Client: The target is a fibronectin type III domain protein from Archangiaceae: MDNLGPTVAITSPANGSSVFLSTAIQATAADNNAVTQVVFYDGATVIGTDTSAPYSLNWSTLFVSKGQHTLTARATDSAGNVTTSAPVVVTVH

My starting binder is an antibody Fv: VH: EVQLVESGGGLIQPGGSLRLSCAASGLTLSKNAMHWVRQAPGKGLEWVSVLLNGDWTFYADSVKGRFTISRNNSKNTLYLQMNSLRAEDTAIYYCARDPNTDSGSWGQGTLVTVSS VL: DIQMTQSPSSVSASVGDRVTITCRASQGIGNYLAWYQQKPGKAPQLLIYAADILLSGVPPRFSGSGSGTDFTLTITSLQPEDFASYYCQQFYPYSAQTFGGGTKVEIK

The predicted pose of the binder on its target:
Amino acid sequence: MDNLGPTVAITSPANGSSVFLSTAIQATAADNNAVTQVVFYDGATVIGTDTSAPYSLNWSTLFVSKGQHTLTARATDSAGNVTTSAPVVVTVH
Amino acid sequence: EVQLVESGGGLIQPGGSLRLSCAASGLTLSKNAMHWVRQAPGKGLEWVSVLLNGDWTFYADSVKGRFTISRNNSKNTLYLQMNSLRAEDTAIYYCARDPNTDSGSWGQGTLVTVSS
Amino acid sequence: DIQMTQSPSSVSASVGDRVTITCRASQGIGNYLAWYQQKPGKAPQLLIYAADILLSGVPPRFSGSGSGTDFTLTITSLQPEDFASYYCQQFYPYSAQTFGGGTKVEIK
């Protein structure tokens, strides 16, 4: 099977954790062809894009509703293949 | 070492426009929520605007409709477009990183004076 | 908007004194409060965030306390470099941020 896309995972924050203020979201991504970007999501909402490792953003919770939020990261490689990470559910205070 | 350097301030007549710039080094603006905060001479601090991750924007009521915050990612530069300026907009304008657990960087400010 | 009432507006103190500054929010803000120090002609510098967490490099003579509506910044042994203005700031979610009116700490 020809490999179709990059690997990607959110490494911080941990699934099930509580967050408040600005919180670093970190991801790893790898591919045989260069990873060209990682896009971070809260549900369907883009919350940031990073085009070079290390992939991260300082996520502000200033205008984020309290309660549970589902974070994902989407990695794109130079061939245009896209992979979405496993979800990470956090509770915003 | 994070550096934030504001520029574009000056003397302008009421009703005029200015665009402030905040050049960043040591941090990537697109990864951070960024604020404009102002301080009138001899007065306290007043929050003006924020540009959040994902390009969401919010403004203080006193500037809503007149000011626009934006960013150019390739230049790593934050902007504040100020239109319909009034005397009460006279202040030193700072750009600042969102407060968080590991930093709270501010620029040194640029003075805007609005007078006849 | 959430109003922050800061007191006192100024205090005259000597080196070695204990200084206490208070902020009261017009509604509960949990621990969404920061404290800043500003010296003349300089930008504010963050001292404390989340009401009571000192930023790295801030001397331990500074402390913050409180939650909800009532917050306190304490300097336990005032040093010459502490003569400055101090501001609280609320950053409660879904509201415009606001600052207290400031406290000028002056040498007696």

Where does it sit?

Consultant: Across a strand surface including target Ile47, Asp50 and Asn58, and loops bearing Leu21, Leu62 and Phe63. All structures and outcomes here are computed, not measured. Numbering is sequential along each chain; binder residues are marked VH or VL, and unmarked ones are the target's.

Client: Does the mutant with tryptophan in place of both VH Asn53 and VL Tyr94 bind more tightly?

Consultant: No, predicted binding is far weaker. VH Asn53 hydrogen-bonds to the Asn58 backbone, and VL Tyr94 lies along Phe63, Val64 and Ser65. The mutant has no reliable placement, so crowding is only a guess.

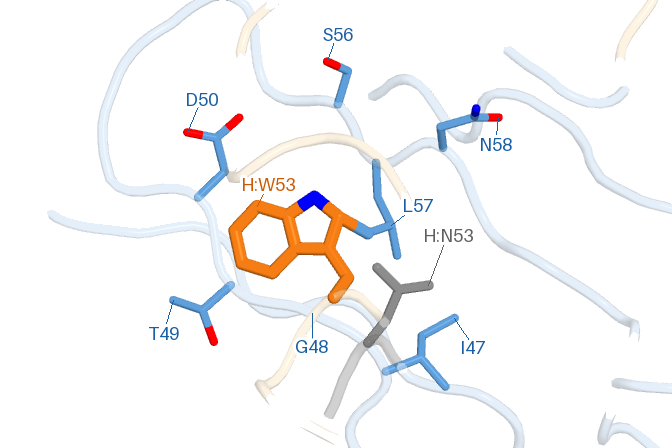
Tryptophan in place of VH Asn53 near Leu57 and Asn58, with the old side chain gray, the new orange and target residues blue. Here and below, any dashes link polar atoms that lie close in one sampled model; a bond that most other predictions lack is treated as absent in the text.

Client: Could you tell me whether threonine in place of VH Lys31, with methionine in place of VH Trp56, improves affinity?

Consultant: No, predicted affinity drops sharply. VH Lys31 forms a salt bridge with Asp50, and VH Trp56 rests on Thr45. Threonine cannot supply that charge, but no dependable complex emerges to apportion blame.

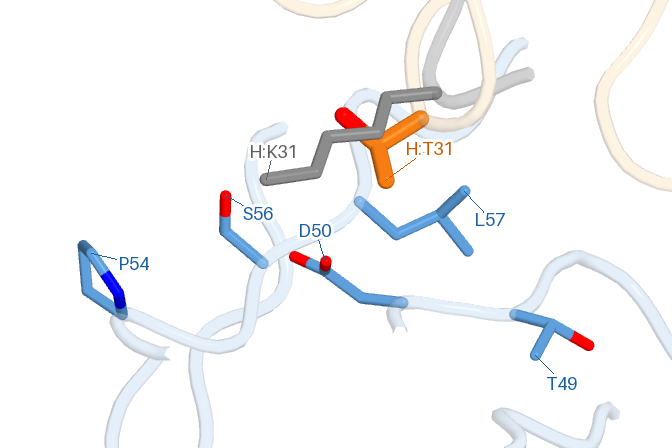
Threonine in place of VH Lys31, near Asp50 and Ser56.

Client: I'm tempted to drop asparagine in place of both VH Gly54 and VH Phe58. Would I miss a better binder?

Consultant: Yes, keep it; it is predicted to bind better and becomes the reference. Where glycine only grazed the strand, VH Asn54 hydrogen-bonds to the Val46 backbone and leans on Ile47. VH Asn58 largely gives up Phe63, which VH Trp56 now meets. The new bond plausibly helps, though neither mutation is isolated.

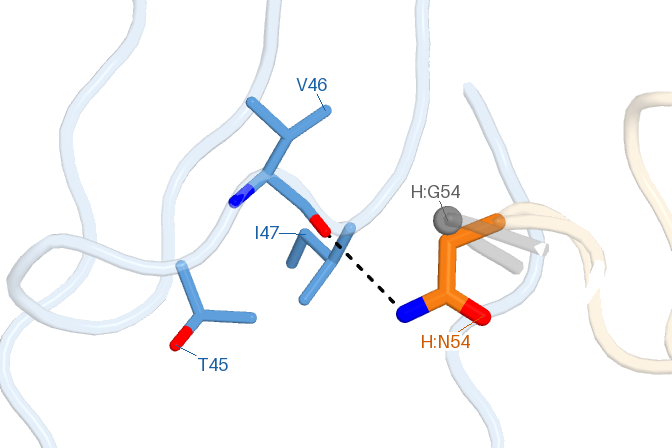
Asparagine in place of VH Gly54, near Val46 and Ile47.

Client: Does isoleucine in place of VH Trp56, with tryptophan in place of VL Tyr94, reduce affinity?

Consultant: Yes, the prediction is lower. Both new side chains still reach Phe63, but VL Trp94 trades tyrosine's hydrogen bond to the Ser65 backbone for a backbone bond with Leu62. VH Asp98 also loses its bond to Ser60, which may contribute.

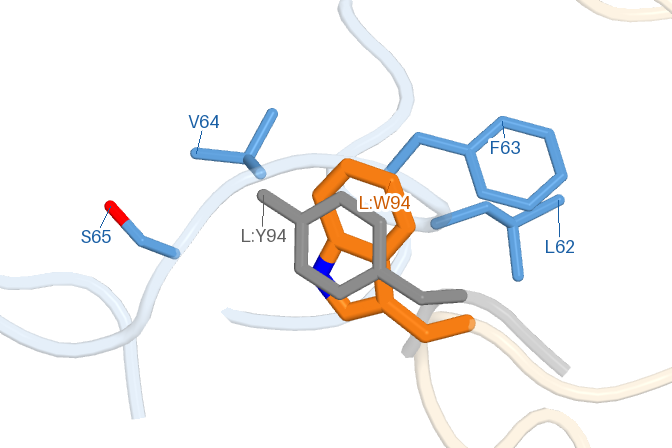
Tryptophan in place of VL Tyr94, near Leu62, Phe63 and Ser65.

Client: Is binding tighter with serine in place of VL Asn31 and phenylalanine in place of VL Tyr92?

Consultant: No, predicted binding is essentially unchanged. VL position 31 makes no lasting contact either way, and VL Phe92 loses only a glancing touch on Leu62, so little seems at stake.

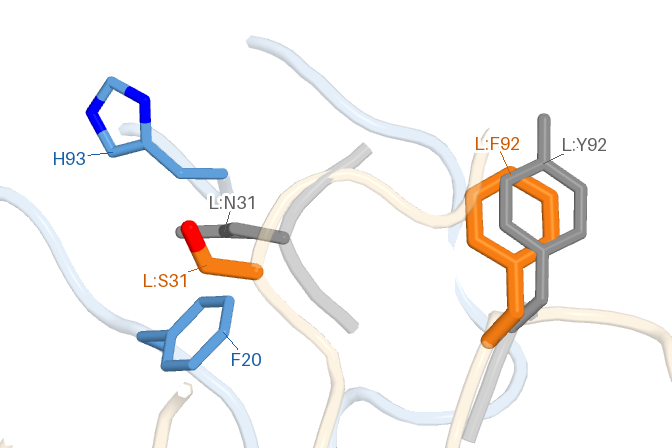
Phenylalanine in place of VL Tyr92 and serine in place of VL Asn31, with Phe20 and His93.

Client: Does affinity improve with isoleucine in place of VH Trp56 and leucine in place of VH Pro99?

Consultant: No, computed affinity drops. The tryptophan's contact with Phe63 and the proline's light touch on Leu21 and Ser22 disappear. VH Asp98 and VH Asn100 also release Ser60 and Ser22 respectively, suggesting a disturbed CDR-H3 loop.

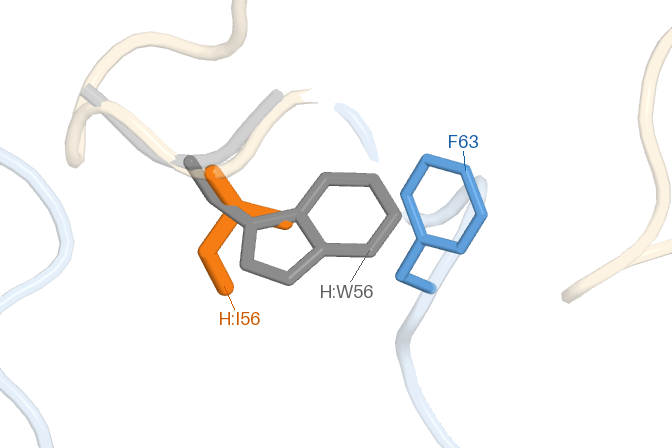
Isoleucine in place of VH Trp56, near Phe63.

Client: Would skipping methionine in place of both VH Asn54 and VL Tyr94 mean missing a better binder?

Consultant: No, drop it; predicted binding declines. VH Met54 touches Val46, but its side chain cannot donate asparagine's hydrogen bond. VL Met94 merely brushes Phe63, where tyrosine covered Phe63 through Ser65. Either loss could matter.

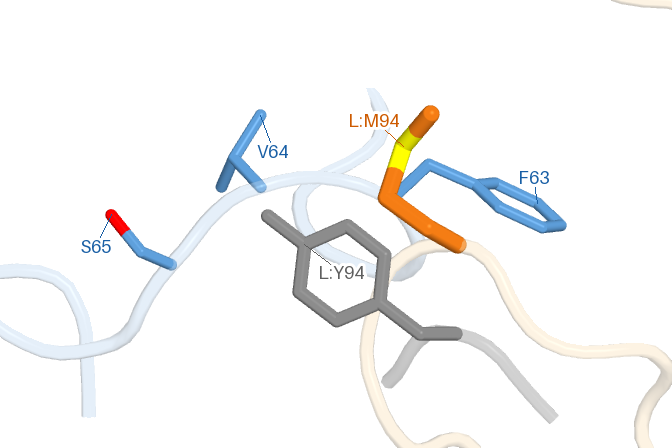
Methionine in place of VL Tyr94, near Phe63, Val64 and Ser65.

Client: Does proline in place of VL Tyr49, with phenylalanine in place of VL Tyr94, reduce affinity?

Consultant: No, predicted affinity stays about level. VL Pro49 still meets Leu21, and VL Phe94 keeps the ring against Phe63 through Ser65. Tyrosine's hydrogen bond to the Ser65 backbone therefore looks dispensable.

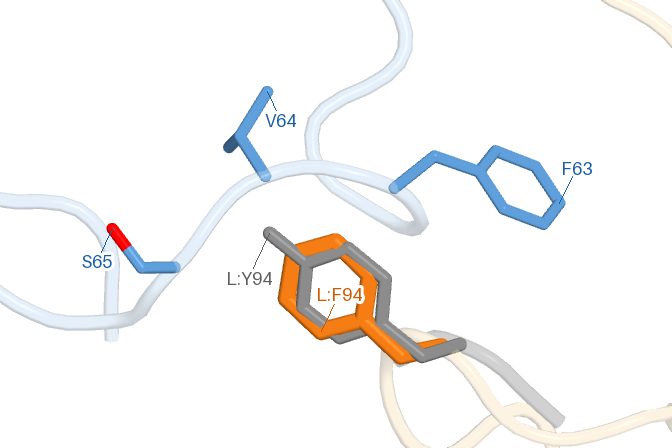
Phenylalanine in place of VL Tyr94, near Phe63, Val64 and Ser65.

Client: Does threonine in place of VH Asn32, with glutamate in place of VH Asp98, tighten binding?

Consultant: No, modelled binding is much weaker, with no trustworthy arrangement. VH Asn32 hydrogen-bonds to Asn58, and VH Asp98 to Ser60. Glutamate keeps the charge but is longer, while threonine is shorter than asparagine, so reach may be the problem.

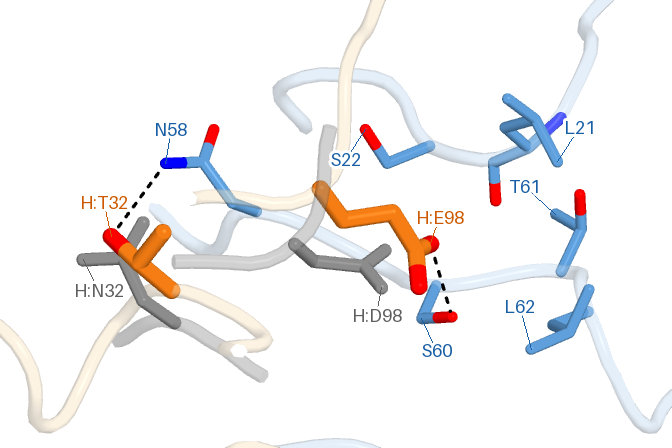
Glutamate in place of VH Asp98 and threonine in place of VH Asn32, near Ser22, Asn58 and Ser60.

Client: I'd like to know whether arginine in place of VH Lys31, with serine in place of VH Val50, improves affinity.

Consultant: No, expected affinity falls steeply, and the binding geometry is uncertain. Arginine could in principle keep the Asp50 salt bridge, but is bulkier. Serine puts a polar group where valine meets Phe63. Either could be responsible.

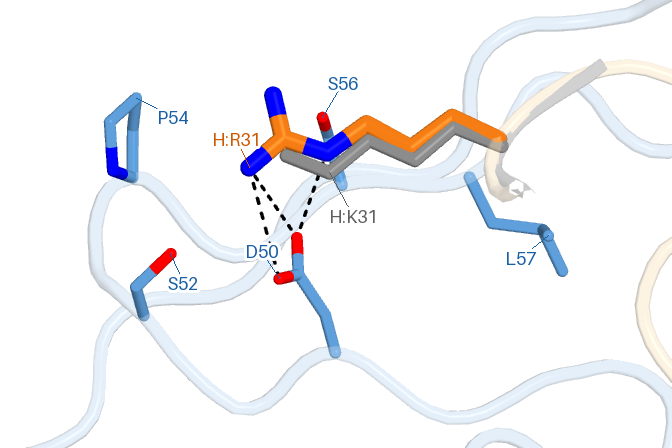
Arginine in place of VH Lys31, near Asp50 and Ser56.

Client: Would I lose a better binder by dropping asparagine in place of VH Ala33 with phenylalanine in place of VL Pro93?

Consultant: No, predicted binding declines greatly. VH Ala33 sits just beside Asn58 and Ser60, and VL Pro93 against Leu62. Both replacements are larger and may not fit, though there is no convincing complex to inspect.

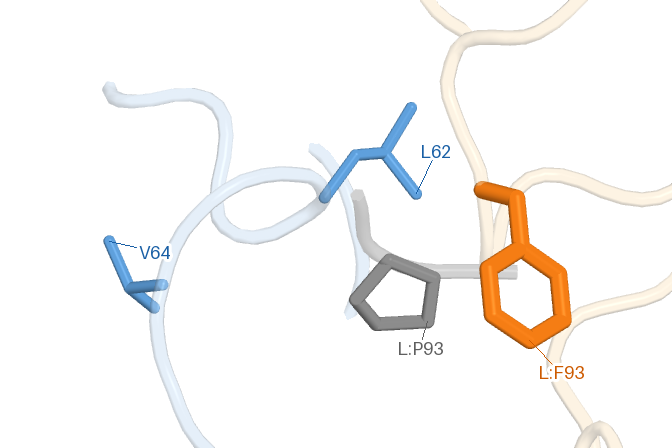
Phenylalanine in place of VL Pro93, overlaid on the reference's pose near Leu62 and Val64.

Client: Is affinity reduced by proline in place of VH Trp56 with phenylalanine in place of VL Tyr94?

Consultant: Yes, in the prediction. VH Pro56 loses Phe63, while VL Phe94 holds its contacts with Phe63 through Ser65. That phenylalanine was tolerated earlier, so suspicion falls on the proline.

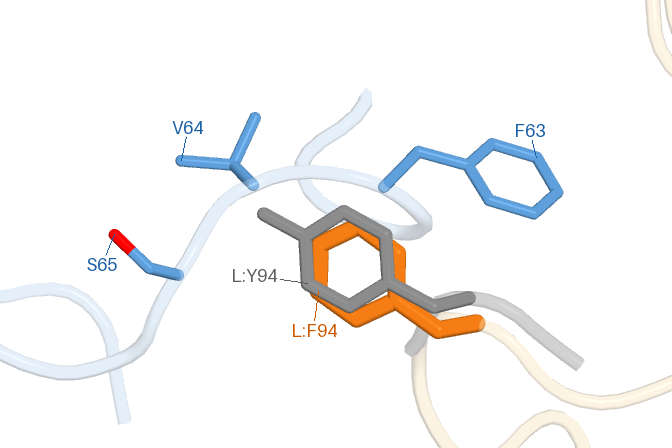
Phenylalanine in place of VL Tyr94, beside Phe63, Val64 and Ser65.

Client: With valine in place of VL Phe91 and asparagine in place of VL Tyr92, is binding tighter?

Consultant: No, computed binding is far weaker, without a settled pose. VL Phe91 spans Leu21 and Leu62, while VL Tyr92 only skims Leu62. Removing both rings probably leaves those hydrophobic residues poorly covered.

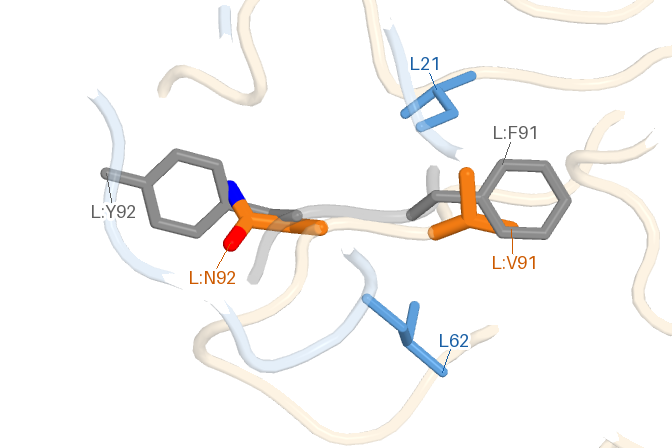
Valine in place of VL Phe91 and asparagine in place of VL Tyr92, near Leu21 and Leu62.

Client: Can you say whether serine in place of VH Asn100, with phenylalanine in place of VL Pro93, improves affinity?

Consultant: No, predicted affinity drops heavily. The original residues touch Ser22 and Leu62 respectively, and the mutant cannot be placed with confidence. Both mutants with VL Phe93 fare badly, which implicates it without isolating it.

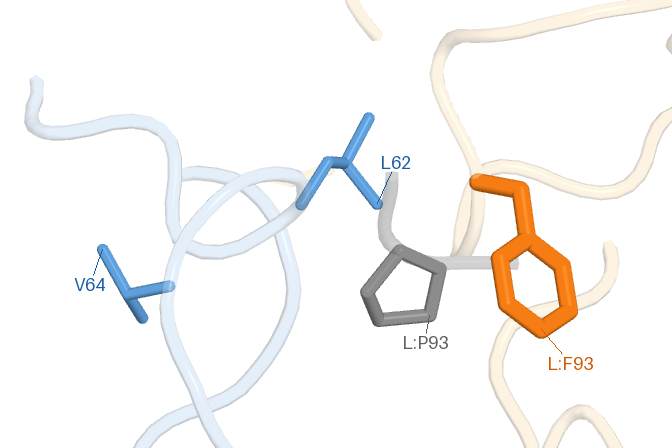
Phenylalanine in place of VL Pro93, superimposed on the reference's pose beside Leu62 and Val64.

Client: I'm inclined to drop tyrosine in place of VH Asn58 with aspartate in place of VL Asn31. Would I miss a better binder?

Consultant: Yes, keep it; predicted binding improves, making this the reference. VH Tyr58 restores a ring against Phe63, and VH Trp56 returns to Thr45. VL Asp31 forms a salt bridge with Lys66, which neither asparagine nor serine engaged. Both mutations may contribute.

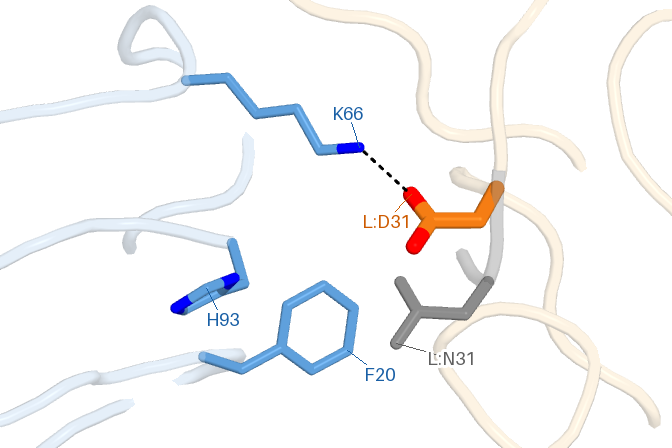
Aspartate in place of VL Asn31, near Phe20, Lys66 and His93.

Client: Does threonine in place of VH Asn53, with proline in place of VL Ser95, reduce affinity?

Consultant: No, it raises predicted affinity greatly, and this becomes the reference. VH Thr53 hydrogen-bonds to the Ile47 backbone, where asparagine by now only skimmed the surface. VL Pro95 grazes Phe63 as serine did, but might stiffen its loop. The pair gains even though VH Asp98 loses a hydrogen bond to Ser22.

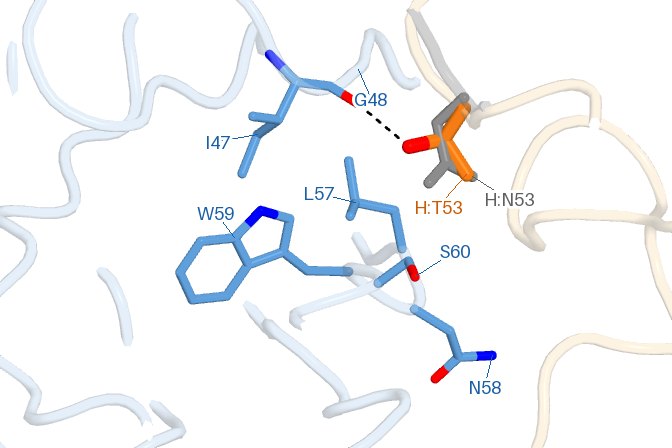
Threonine in place of VH Asn53, near Ile47, Gly48 and Asn58.

Client: Do aspartate in place of VL Gly30 and proline in place of VL Tyr94 give tighter binding?

Consultant: No, modelled binding is essentially unchanged. In this reference, neither original residue holds a lasting contact, and VL Asp30 finds none. VL Pro94 reaches Phe63 while VH Lys31 loses a hydrogen bond to Ser56, perhaps an even trade.

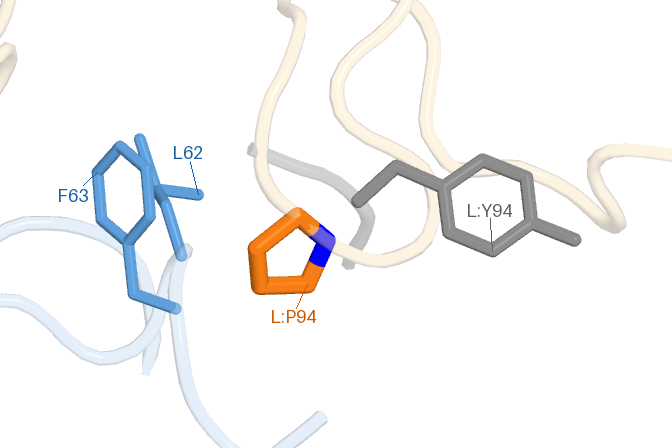
Proline in place of VL Tyr94, near Leu62 and Phe63.

Client: Could you tell me whether leucine in place of VH Asp98, with proline in place of VL Tyr94, improves affinity?

Consultant: No, predicted affinity drops. Leucine cannot hydrogen-bond to Ser60 and leaves Ser22, and VH Pro99 loses its backbone bond with Ser22. VL Pro94 makes no stable contact here but was tolerated before, so leucine is the likelier cause.

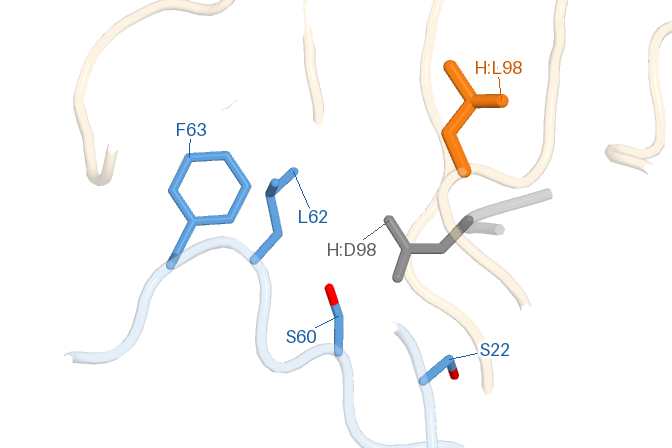
Leucine in place of VH Asp98, near Ser22 and Ser60.

Client: Which design is best overall?

Consultant: The one carrying VH Thr53, VH Asn54, VH Tyr58, VL Asp31 and VL Pro95. It has a confidently modelled interface and is predicted to bind far better than the start: VH: EVQLVESGGGLIQPGGSLRLSCAASGLTLSKNAMHWVRQAPGKGLEWVSVLLTNDWTYYADSVKGRFTISRNNSKNTLYLQMNSLRAEDTAIYYCARDPNTDSGSWGQGTLVTVSS VL: DIQMTQSPSSVSASVGDRVTITCRASQGIGDYLAWYQQKPGKAPQLLIYAADILLSGVPPRFSGSGSGTDFTLTITSLQPEDFASYYCQQFYPYPAQTFGGGTKVEIK

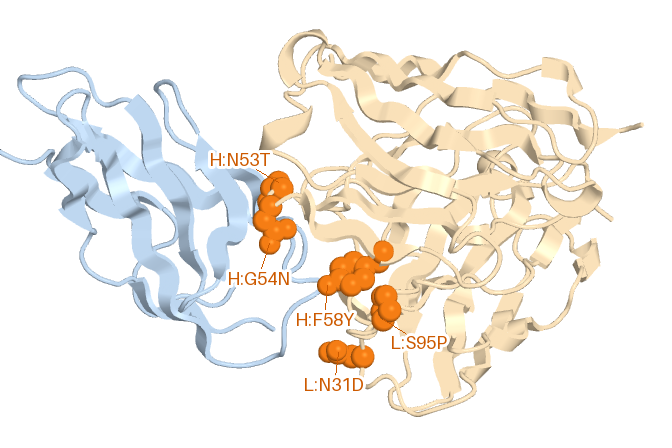
The final complex, with the target pale blue, the binder pale orange and side chains differing from the start as orange spheres.

Client: What does this target want from a binder?

Consultant: The predictions favor compact polar side chains along its strands: VH Thr53 and VH Asn54 for the backbone of Val46 and Ile47, VH Asn32 for Asn58, and VH Asp98 for Ser60. They favor opposite charges at either end, with VH Lys31 facing Asp50 and VL Asp31 facing Lys66.

The target's loops suit hydrophobic cover: VH Val50, VH Leu52 and VH Tyr58 around Phe63, VL Phe91 against Leu62, and VL Tyr49 over Phe20 and Leu21. VL position 94 is more forgiving, accepting phenylalanine or, in the final background, proline.

The predictions argue against replacing VH Trp56, VH Lys31 or VH Asp98, shrinking VL Phe91, or adding bulk at VL Pro93. Since every mutation comes paired with another, each of these single-position preferences remains an inference.